Client: The target is a DUF2922 domain-containing protein from Tissierellales: MAESKIQMNFKTSGNKKVSISVDNPKESLTSTDIKNVMDGIVTANIFDYKGESLAEVVNAKTITTETEEITF
The starting binder is a nanobody: QLQLVESGGGLVQPGGSLRLSCEASGFTVGTSQMGWYRQAPGKQRELVAYIFLFGLIRYADSVKGRFTISRDNAKNTVYLQMNSLRPEDTAIYYCAKYVIDSGGRPGHYWGKGTPVTVSS

In silico complex, binder last:
């Protein structure tokens, strides 16, 4: 079974690293789509980390995990 | 021409429910990032609920489990279902659409707001 996620990496207003992940995204996504979401997350300012807001987009990673059983 | 028209606000008792509507024109809600903000008297405007692309939805901690954001693409409308209302939810509720201006700067286009009062 293949599992995928998008890990979006940010820095807070206090320069701390924070990641937000979306498991098994419903859409096929371009790098531009991911950047627009991350910019939207910063602009929406909904996330709070120890009294600090997300202030900076750092990068994003697509992580795919595949598992196949070996049978005999 | 972008336009956001909020409705559904009013006076309600604690524990009650309201559904806010944000009817959009000039763009398609189904391919947009949109949310609801609120501003109580003497306080800063705060985010309540937001729909991003990818099926990502986020709520403020204060409303999780009580409020639900949704959209109806056929009516080009975004909703905020508010249940178990508390006096602390009293505010003017604004619909917002994520935009990028001509200089490439992210921001929001704002509706006029719809007032909600929760009191006994």
């Amino acid at each position: 079974m293949a599992e995928s996620k998008i890990q979006m990496n940010f820095k807070t207003s206090g320069n701390k690293k924070v990641s937000i992940s979306v498991d098994n995204p419903k859409e096929s996504l371009t790098s531009t789509d991911i950047k627009n979401v991350m910019d939207g997350i910063v602009t929406a300012n909904i996330f709070d980390y120890k009294g600090e807001s997300l202030a900076e987009v750092v990068n994003a990673k697509t992580i795919t995990t595949e598992t196949e059983e070996i049978t005999f | 021409q972008l336009q956001l028209v909020e409705s559904g606000g009013g006076l309600v008792q604690p524990g009650g429910s309201l559904r806010l509507s944000c009817e959009a024109s000039g763009f398609t809600v189904g391919t947009s990032q949109m949310g609801w903000y609120r501003q109580a008297p003497g306080k800063q405007r705060e985010l309540v609920a937001y729909i991003f692309l990818f099926g990502l939805i986020r709520y403020a901690d204060s409303v999780k489990g009580r409020f639900t954001i949704s959209r109806d693409n056929a009516k080009n409308t975004v909703y905020l279902q508010m249940n178990s209302l508390r006096p602390e939810d009293t505010a003017i509720y604004y619909c917002a659409k994520y935009v990028i201006d001509s200089g490439g700067r992210p921001g929001h286009y704002w509706g006029k707001g719809t007032p909600v009062t929760v009191s006994s």
How does it sit?

Consultant: Mostly along a target helix and the loop after it. Binder Gln33 and Tyr37 hydrogen-bond to the backbones of target Asn36 and Ala44, respectively. In the binder's CDR2, Tyr50, Phe52, Leu53, Phe54, Leu56 and Arg58 cover a hydrophobic surface including target Val22, Leu29, Val37, Ile41, Ala44, Ile46 and Phe47. In CDR3, Tyr98, Pro106 and His108 gather around target Thr43. Numbering is sequential along each chain. All structures and binding effects here are computed, not measured.

Client: Take the best design so far as the parent sequence. True or false: with the binder mutation p.Tyr59Leu, predicted binding drops.

Consultant: False; it is predicted to bind about as well. Binder Tyr59 only grazes target Ile46, and leucine makes no lasting contact, so little seems at stake. The parent sequence stays.

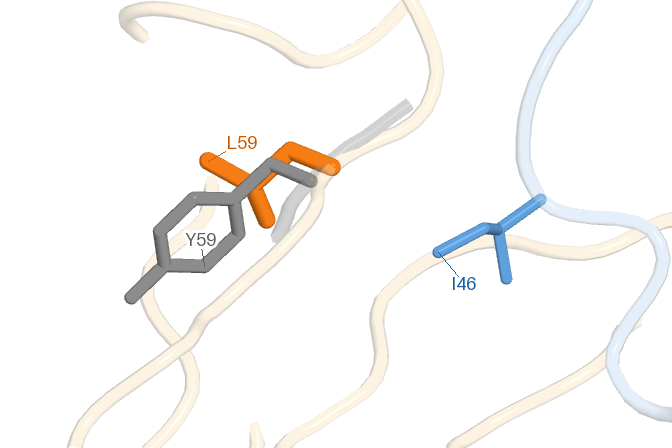
Binder p.Tyr59Leu near target Ile46, with the old side chain gray, the new one orange and the target's residues blue. Throughout, dashed lines are the polar contacts of just the one model drawn; the text follows the consensus of the predictions, so the two can differ.

Client: Is binding gained or reduced with p.Arg58Lys/p.His108Leu?

Consultant: Neither; the prediction is about level, so the pair is not kept. Binder Lys58, long and positive like arginine, still rests against target Ile46 and Phe47, and binder Leu108 still meets target Thr43. Binder Phe52 trades target Gly40 for Ile46, while binder Leu56 leaves target Val22.

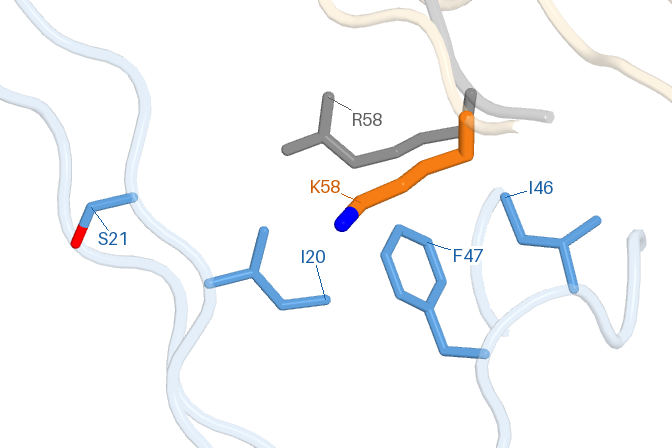
Binder p.Arg58Lys with target Ile20, Ser21, Ile46 and Phe47.

Client: Can the p.Gln33Phe/p.Leu53Met/p.Phe54Asp mutant out-bind the parent sequence?

Consultant: No, it is predicted to fall short, and cannot be placed reliably. It removes the side chain hydrogen-bonding to target Asn36 and puts a charge where a ring meets target Leu29, Ile34 and Val37. Either could hurt, but no mutation is isolated.

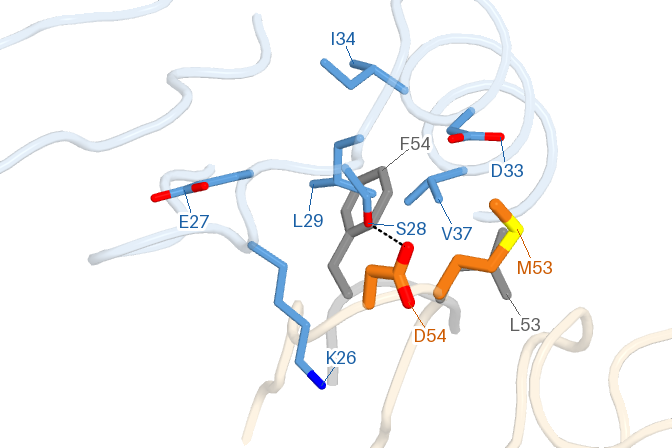
Binder p.Leu53Met/p.Phe54Asp with target Leu29, Ile34 and Val37.

Client: True or false: with p.Tyr50Thr/p.Ile100Thr, the nanobody no longer binds as well.

Consultant: True, modelled binding is weaker, with no dependable placement. Binder Tyr50 lies against target Ala44, whereas binder Ile100 only brushes target Asn36. Losing the ring's reach seems the likelier cause, though both change together.

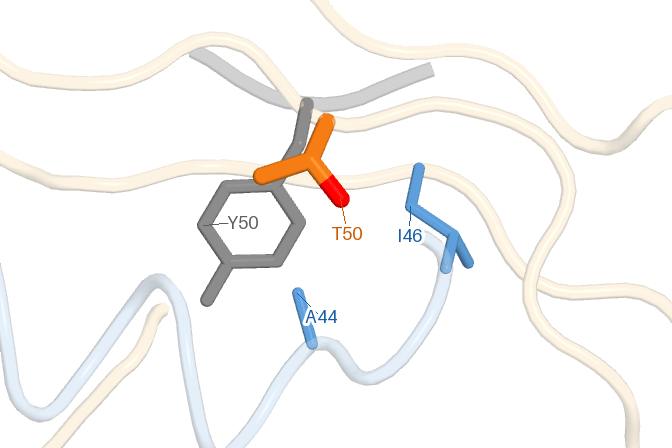
Binder p.Tyr50Thr with target Ala44 and Ile46.

Client: Is binding gained or reduced with p.Gln33Glu/p.Arg58Glu/p.Tyr98Arg?

Consultant: Reduced, in the prediction, and the new contacts are uncertain. Binder Glu58 may suit the target's nonpolar Ile46 and Phe47 poorly, and binder Arg98 gives up a ring lying across target Asp39, Gly40 and Thr43. The blame cannot be divided.

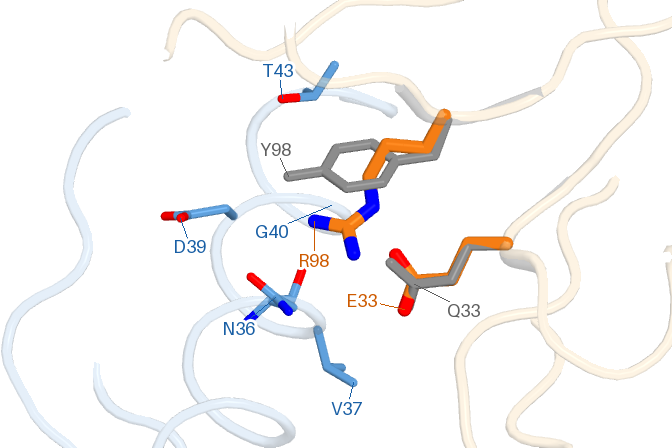
Binder p.Gln33Glu/p.Tyr98Arg laid onto the earlier design's pose, with target Asn36, Val37, Asp39 and Thr43.

Client: Can p.Tyr50Asp out-bind the parent sequence?

Consultant: No, its computed binding falls short, and no clear arrangement emerges. This single mutation suggests that the ring against target Ala44 matters: aspartate, like threonine, is small and polar, and probably cannot cover that spot.

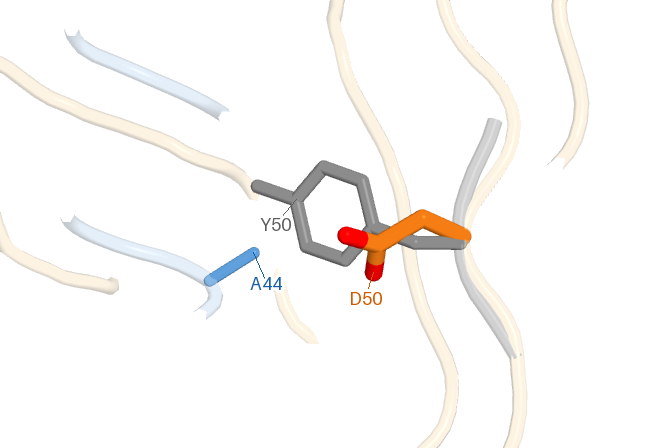
Binder p.Tyr50Asp laid onto the earlier design's pose, with target Ala44.

Client: True or false: p.Gln33Glu/p.Arg58Glu/p.His108Leu weakens predicted binding.

Consultant: True, it is expected to bind less well, and its placement is unresolved. Binder Leu108 is tolerated alongside Lys58, so suspicion falls on the glutamates, which bring negative charge toward the target's Asn36 backbone and its hydrophobic Ile46 and Phe47.

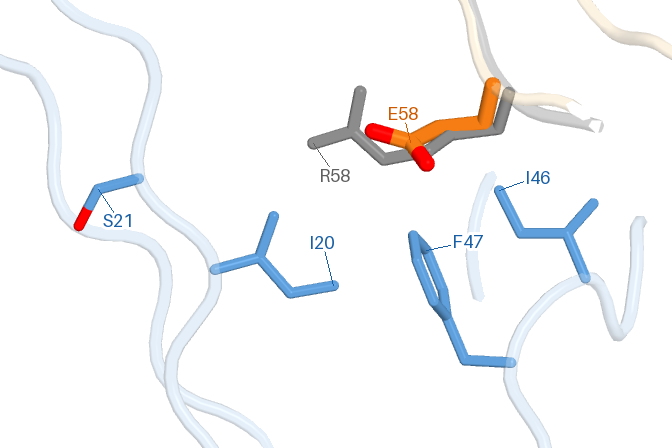
Binder p.Arg58Glu with target Ile20, Ser21, Ile46 and Phe47.

Client: Is binding gained or reduced with p.Leu53Ile/p.Phe54Arg/p.Tyr98Ser?

Consultant: Predicted binding is reduced, with no trustworthy geometry. Again a charge replaces binder Phe54 beside target Leu29 and Val37, while binder Ser98 offers the target helix much less surface than tyrosine. Either is a plausible cause.

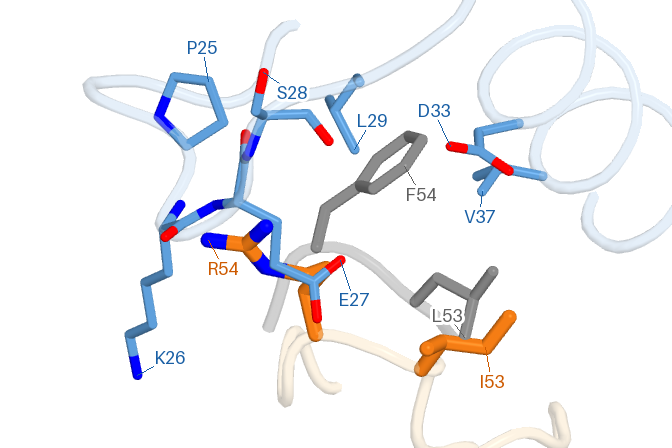
Binder p.Leu53Ile/p.Phe54Arg laid onto the earlier design's pose, with target Glu27, Leu29 and Val37.

Client: Can the p.Arg58Lys/p.Arg105Pro mutant out-bind the parent sequence?

Consultant: No, it falls short in the prediction and finds no convincing fit. Contacts don't explain this: binder Arg105 has no stable target partner, and Lys58 is tolerated elsewhere. Proline might distort CDR3.

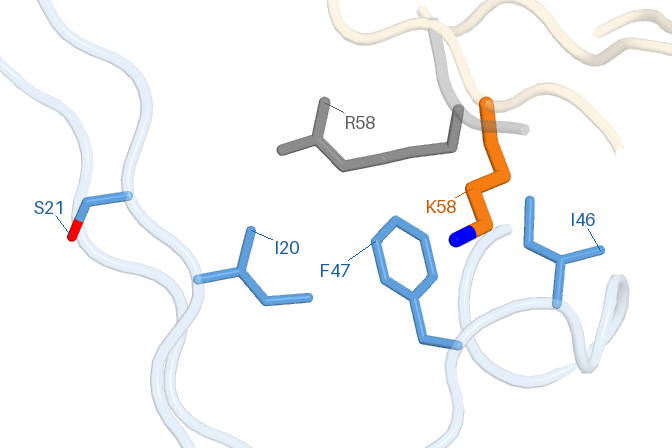
Binder p.Arg58Lys with target Ile20, Ser21, Ile46 and Phe47.

Client: True or false: with p.Arg58Lys/p.His108Asn, the nanobody no longer binds as well.

Consultant: False; predicted binding is about equal. Binder Lys58 keeps target Ile46 and Phe47. Binder Asn108 only skims target Thr43, and binder Tyr98 loses it, suggesting those contacts are dispensable here. The starting design remains the parent sequence.

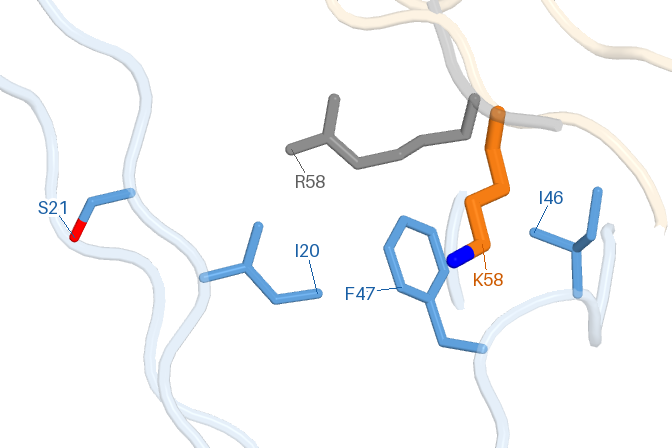
Binder p.Arg58Lys with target Ile20, Ser21, Ile46 and Phe47.

Client: Is binding gained or reduced with p.Tyr98Phe?

Consultant: Gained, by prediction, and this becomes the parent sequence. The ring stays over target Asp39 and Gly40 and meets Asn36 in place of Thr43. Shedding the hydroxyl may let it settle better against the helix. Binder Phe52 also gains target Phe47, while binder Leu56 loses target Val22.

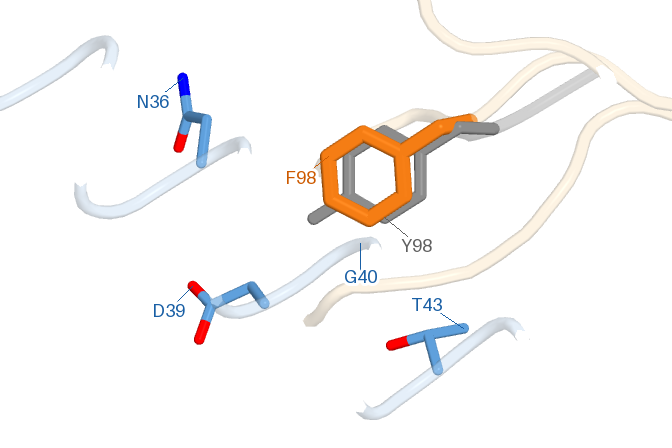
Binder p.Tyr98Phe with target Asn36, Asp39, Gly40 and Thr43.

Client: Can p.Leu53Arg/p.Arg58Phe out-bind that parent sequence?

Consultant: Yes, it is predicted to, and both mutations carry forward. Binder Leu53 meets only target Val37; arginine keeps that, reaches target Leu29 and forms a salt bridge with target Glu27. Binder Phe58 offers a nonpolar ring to target Ile46, though it and binder Phe52 lose target Phe47. The salt bridge is an appealing explanation, but is not isolated.

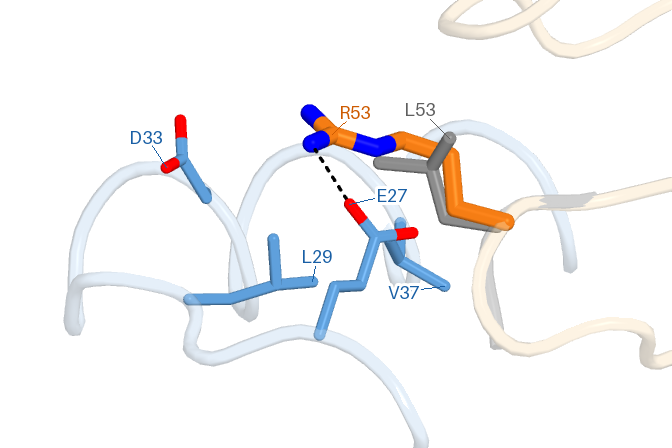
Binder p.Leu53Arg with target Glu27, Leu29, Asp33 and Val37.

Client: True or false: p.Gly30Ser/p.Arg53Leu/p.His108Leu weakens predicted binding.

Consultant: True, it is predicted to bind far less well. Binder Leu53 keeps target Val37 but loses Leu29 and the Glu27 salt bridge. Binder Phe54 also loses contacts it has in the parent sequence: target Ile6, Pro25 and a backbone hydrogen bond to Glu27. Binder position 30 stays off the target and Leu108 still meets target Thr43, so losing arginine is the likeliest cause.

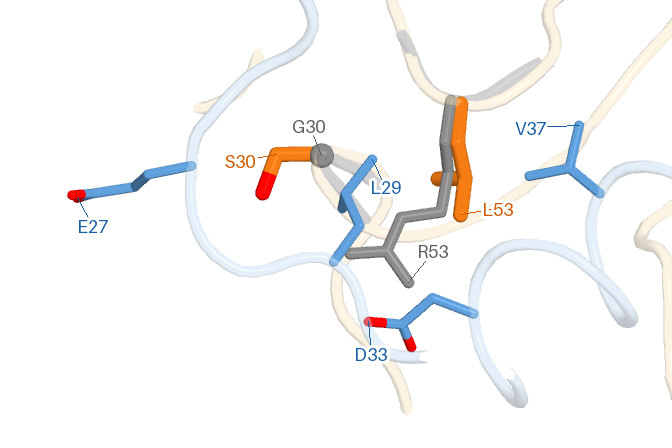
Binder p.Gly30Ser/p.Arg53Leu with target Glu27, Leu29, Asp33 and Val37.

Client: Is binding gained or reduced with p.Phe98Leu?

Consultant: Greatly reduced, as modelled. In the current parent sequence, binder Phe98 spans target Asp39, Gly40 and Thr43. Leucine loses Asp39, and binder Phe52 slips off target Ala44. Glycine leaves a flat spot on a helix, which a broad ring probably covers better than a branched chain.

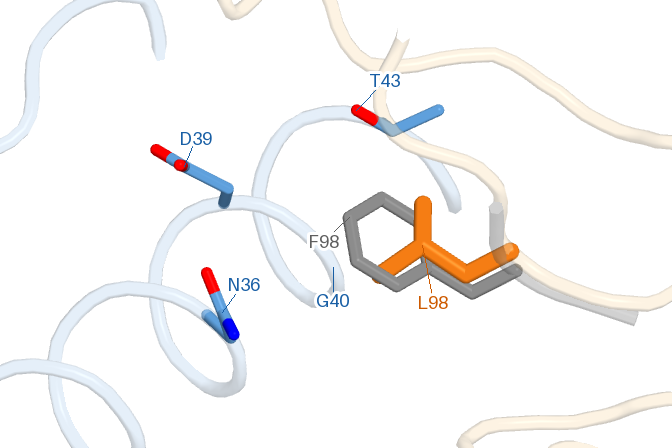
Binder p.Phe98Leu with target Asn36, Asp39, Gly40 and Thr43.

Client: Can the p.Phe52Asp/p.Phe54Leu/p.His108Leu mutant out-bind the parent sequence?

Consultant: Yes, in the prediction it can, and it becomes the parent sequence. Binder Leu54 keeps target Val22, Leu29 and Val37 and gains Met8, giving up Ile6, Pro25 and the Glu27 hydrogen bond. Binder Phe52 covers target Gly40, Ile41, Ala44 and Ile46, whereas aspartate merely grazes Val37 and Ile41. Neighbours may compensate: binder Gln33 picks up target Gly40, and binder Tyr50 gains target Ile41 and Ile46. Binder Leu108 retains target Thr43. No single mutation can take the credit.

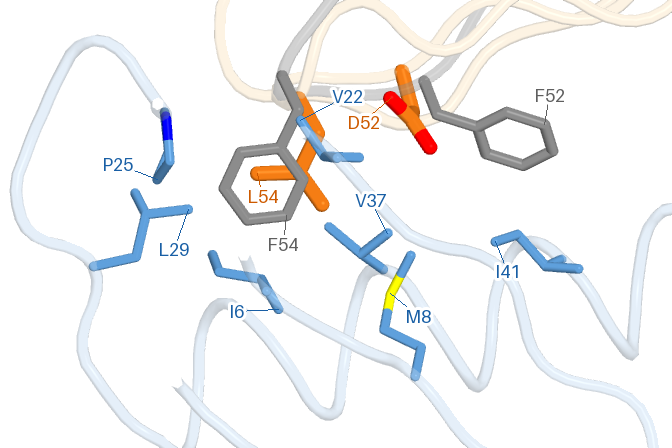
Binder p.Phe52Asp/p.Phe54Leu with target Met8, Val22, Leu29, Val37 and Ile41.

Client: True or false: with p.Leu54Val/p.Phe58Glu, the nanobody no longer binds as well.

Consultant: True, predicted binding is far weaker, and the mutant cannot be positioned with confidence. Binder Val54 may be too short to reach target Met8 and Val22, while binder Glu58 puts a charge where the parent sequence's ring meets target Ile20, Ile46 and Phe47. Neither is kept.

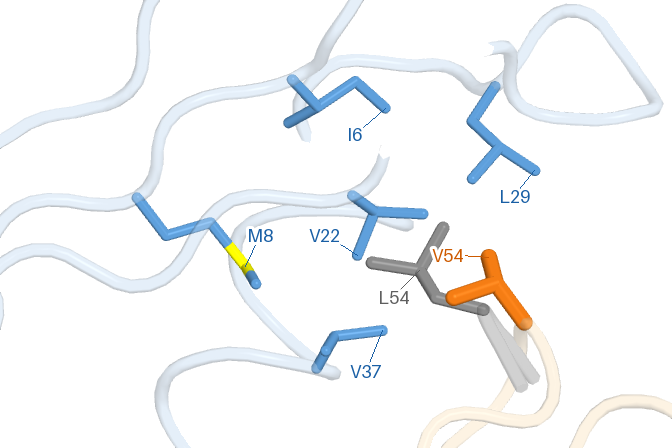
Binder p.Leu54Val laid onto the earlier design's pose, with target Met8, Val22, Leu29 and Val37.

Client: Which design is best overall?

Consultant: The one carrying p.Phe52Asp/p.Leu53Arg/p.Phe54Leu/p.Arg58Phe/p.Tyr98Phe/p.His108Leu: QLQLVESGGGLVQPGGSLRLSCEASGFTVGTSQMGWYRQAPGKQRELVAYIDRLGLIFYADSVKGRFTISRDNAKNTVYLQMNSLRPEDTAIYYCAKFVIDSGGRPGLYWGKGTPVTVSS
It is predicted to bind far better than the start, with moderate confidence in its modelled interface.

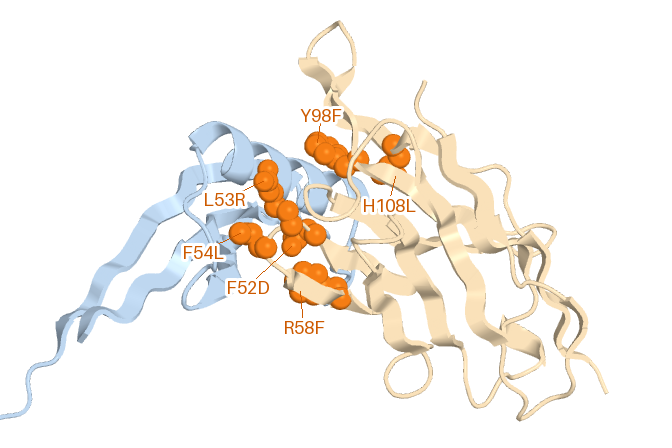
The whole final complex, target pale blue and binder pale orange, with side chains that differ from the start as orange spheres.

Client: What does this target want from a binder?

Consultant: The predictions favor hydrophobic coverage with a positive charge at its edge. That means binder Arg53, which pairs with target Glu27 and Asp33 in the final design, and a sizeable nonpolar residue, leucine or phenylalanine, at binder 54 against target Leu29 and Val37. They favor rings at binder Tyr50, over target Ala44, and binder Phe98, over target Gly40. Binder 58 takes phenylalanine against target Ile20, Ile46 and Phe47, with arginine or lysine workable in earlier designs. Binder Gln33 and Tyr37 retain their hydrogen bonds to the target backbone, while binder 59 and 108 look permissive and 52 need not stay aromatic.

The predictions argue against small polar residues at binder 50 and leucine at 98. Less certainly, since these come only in combinations, they disfavor charge or valine at binder 54, glutamate at 33 or 58, and proline at 105.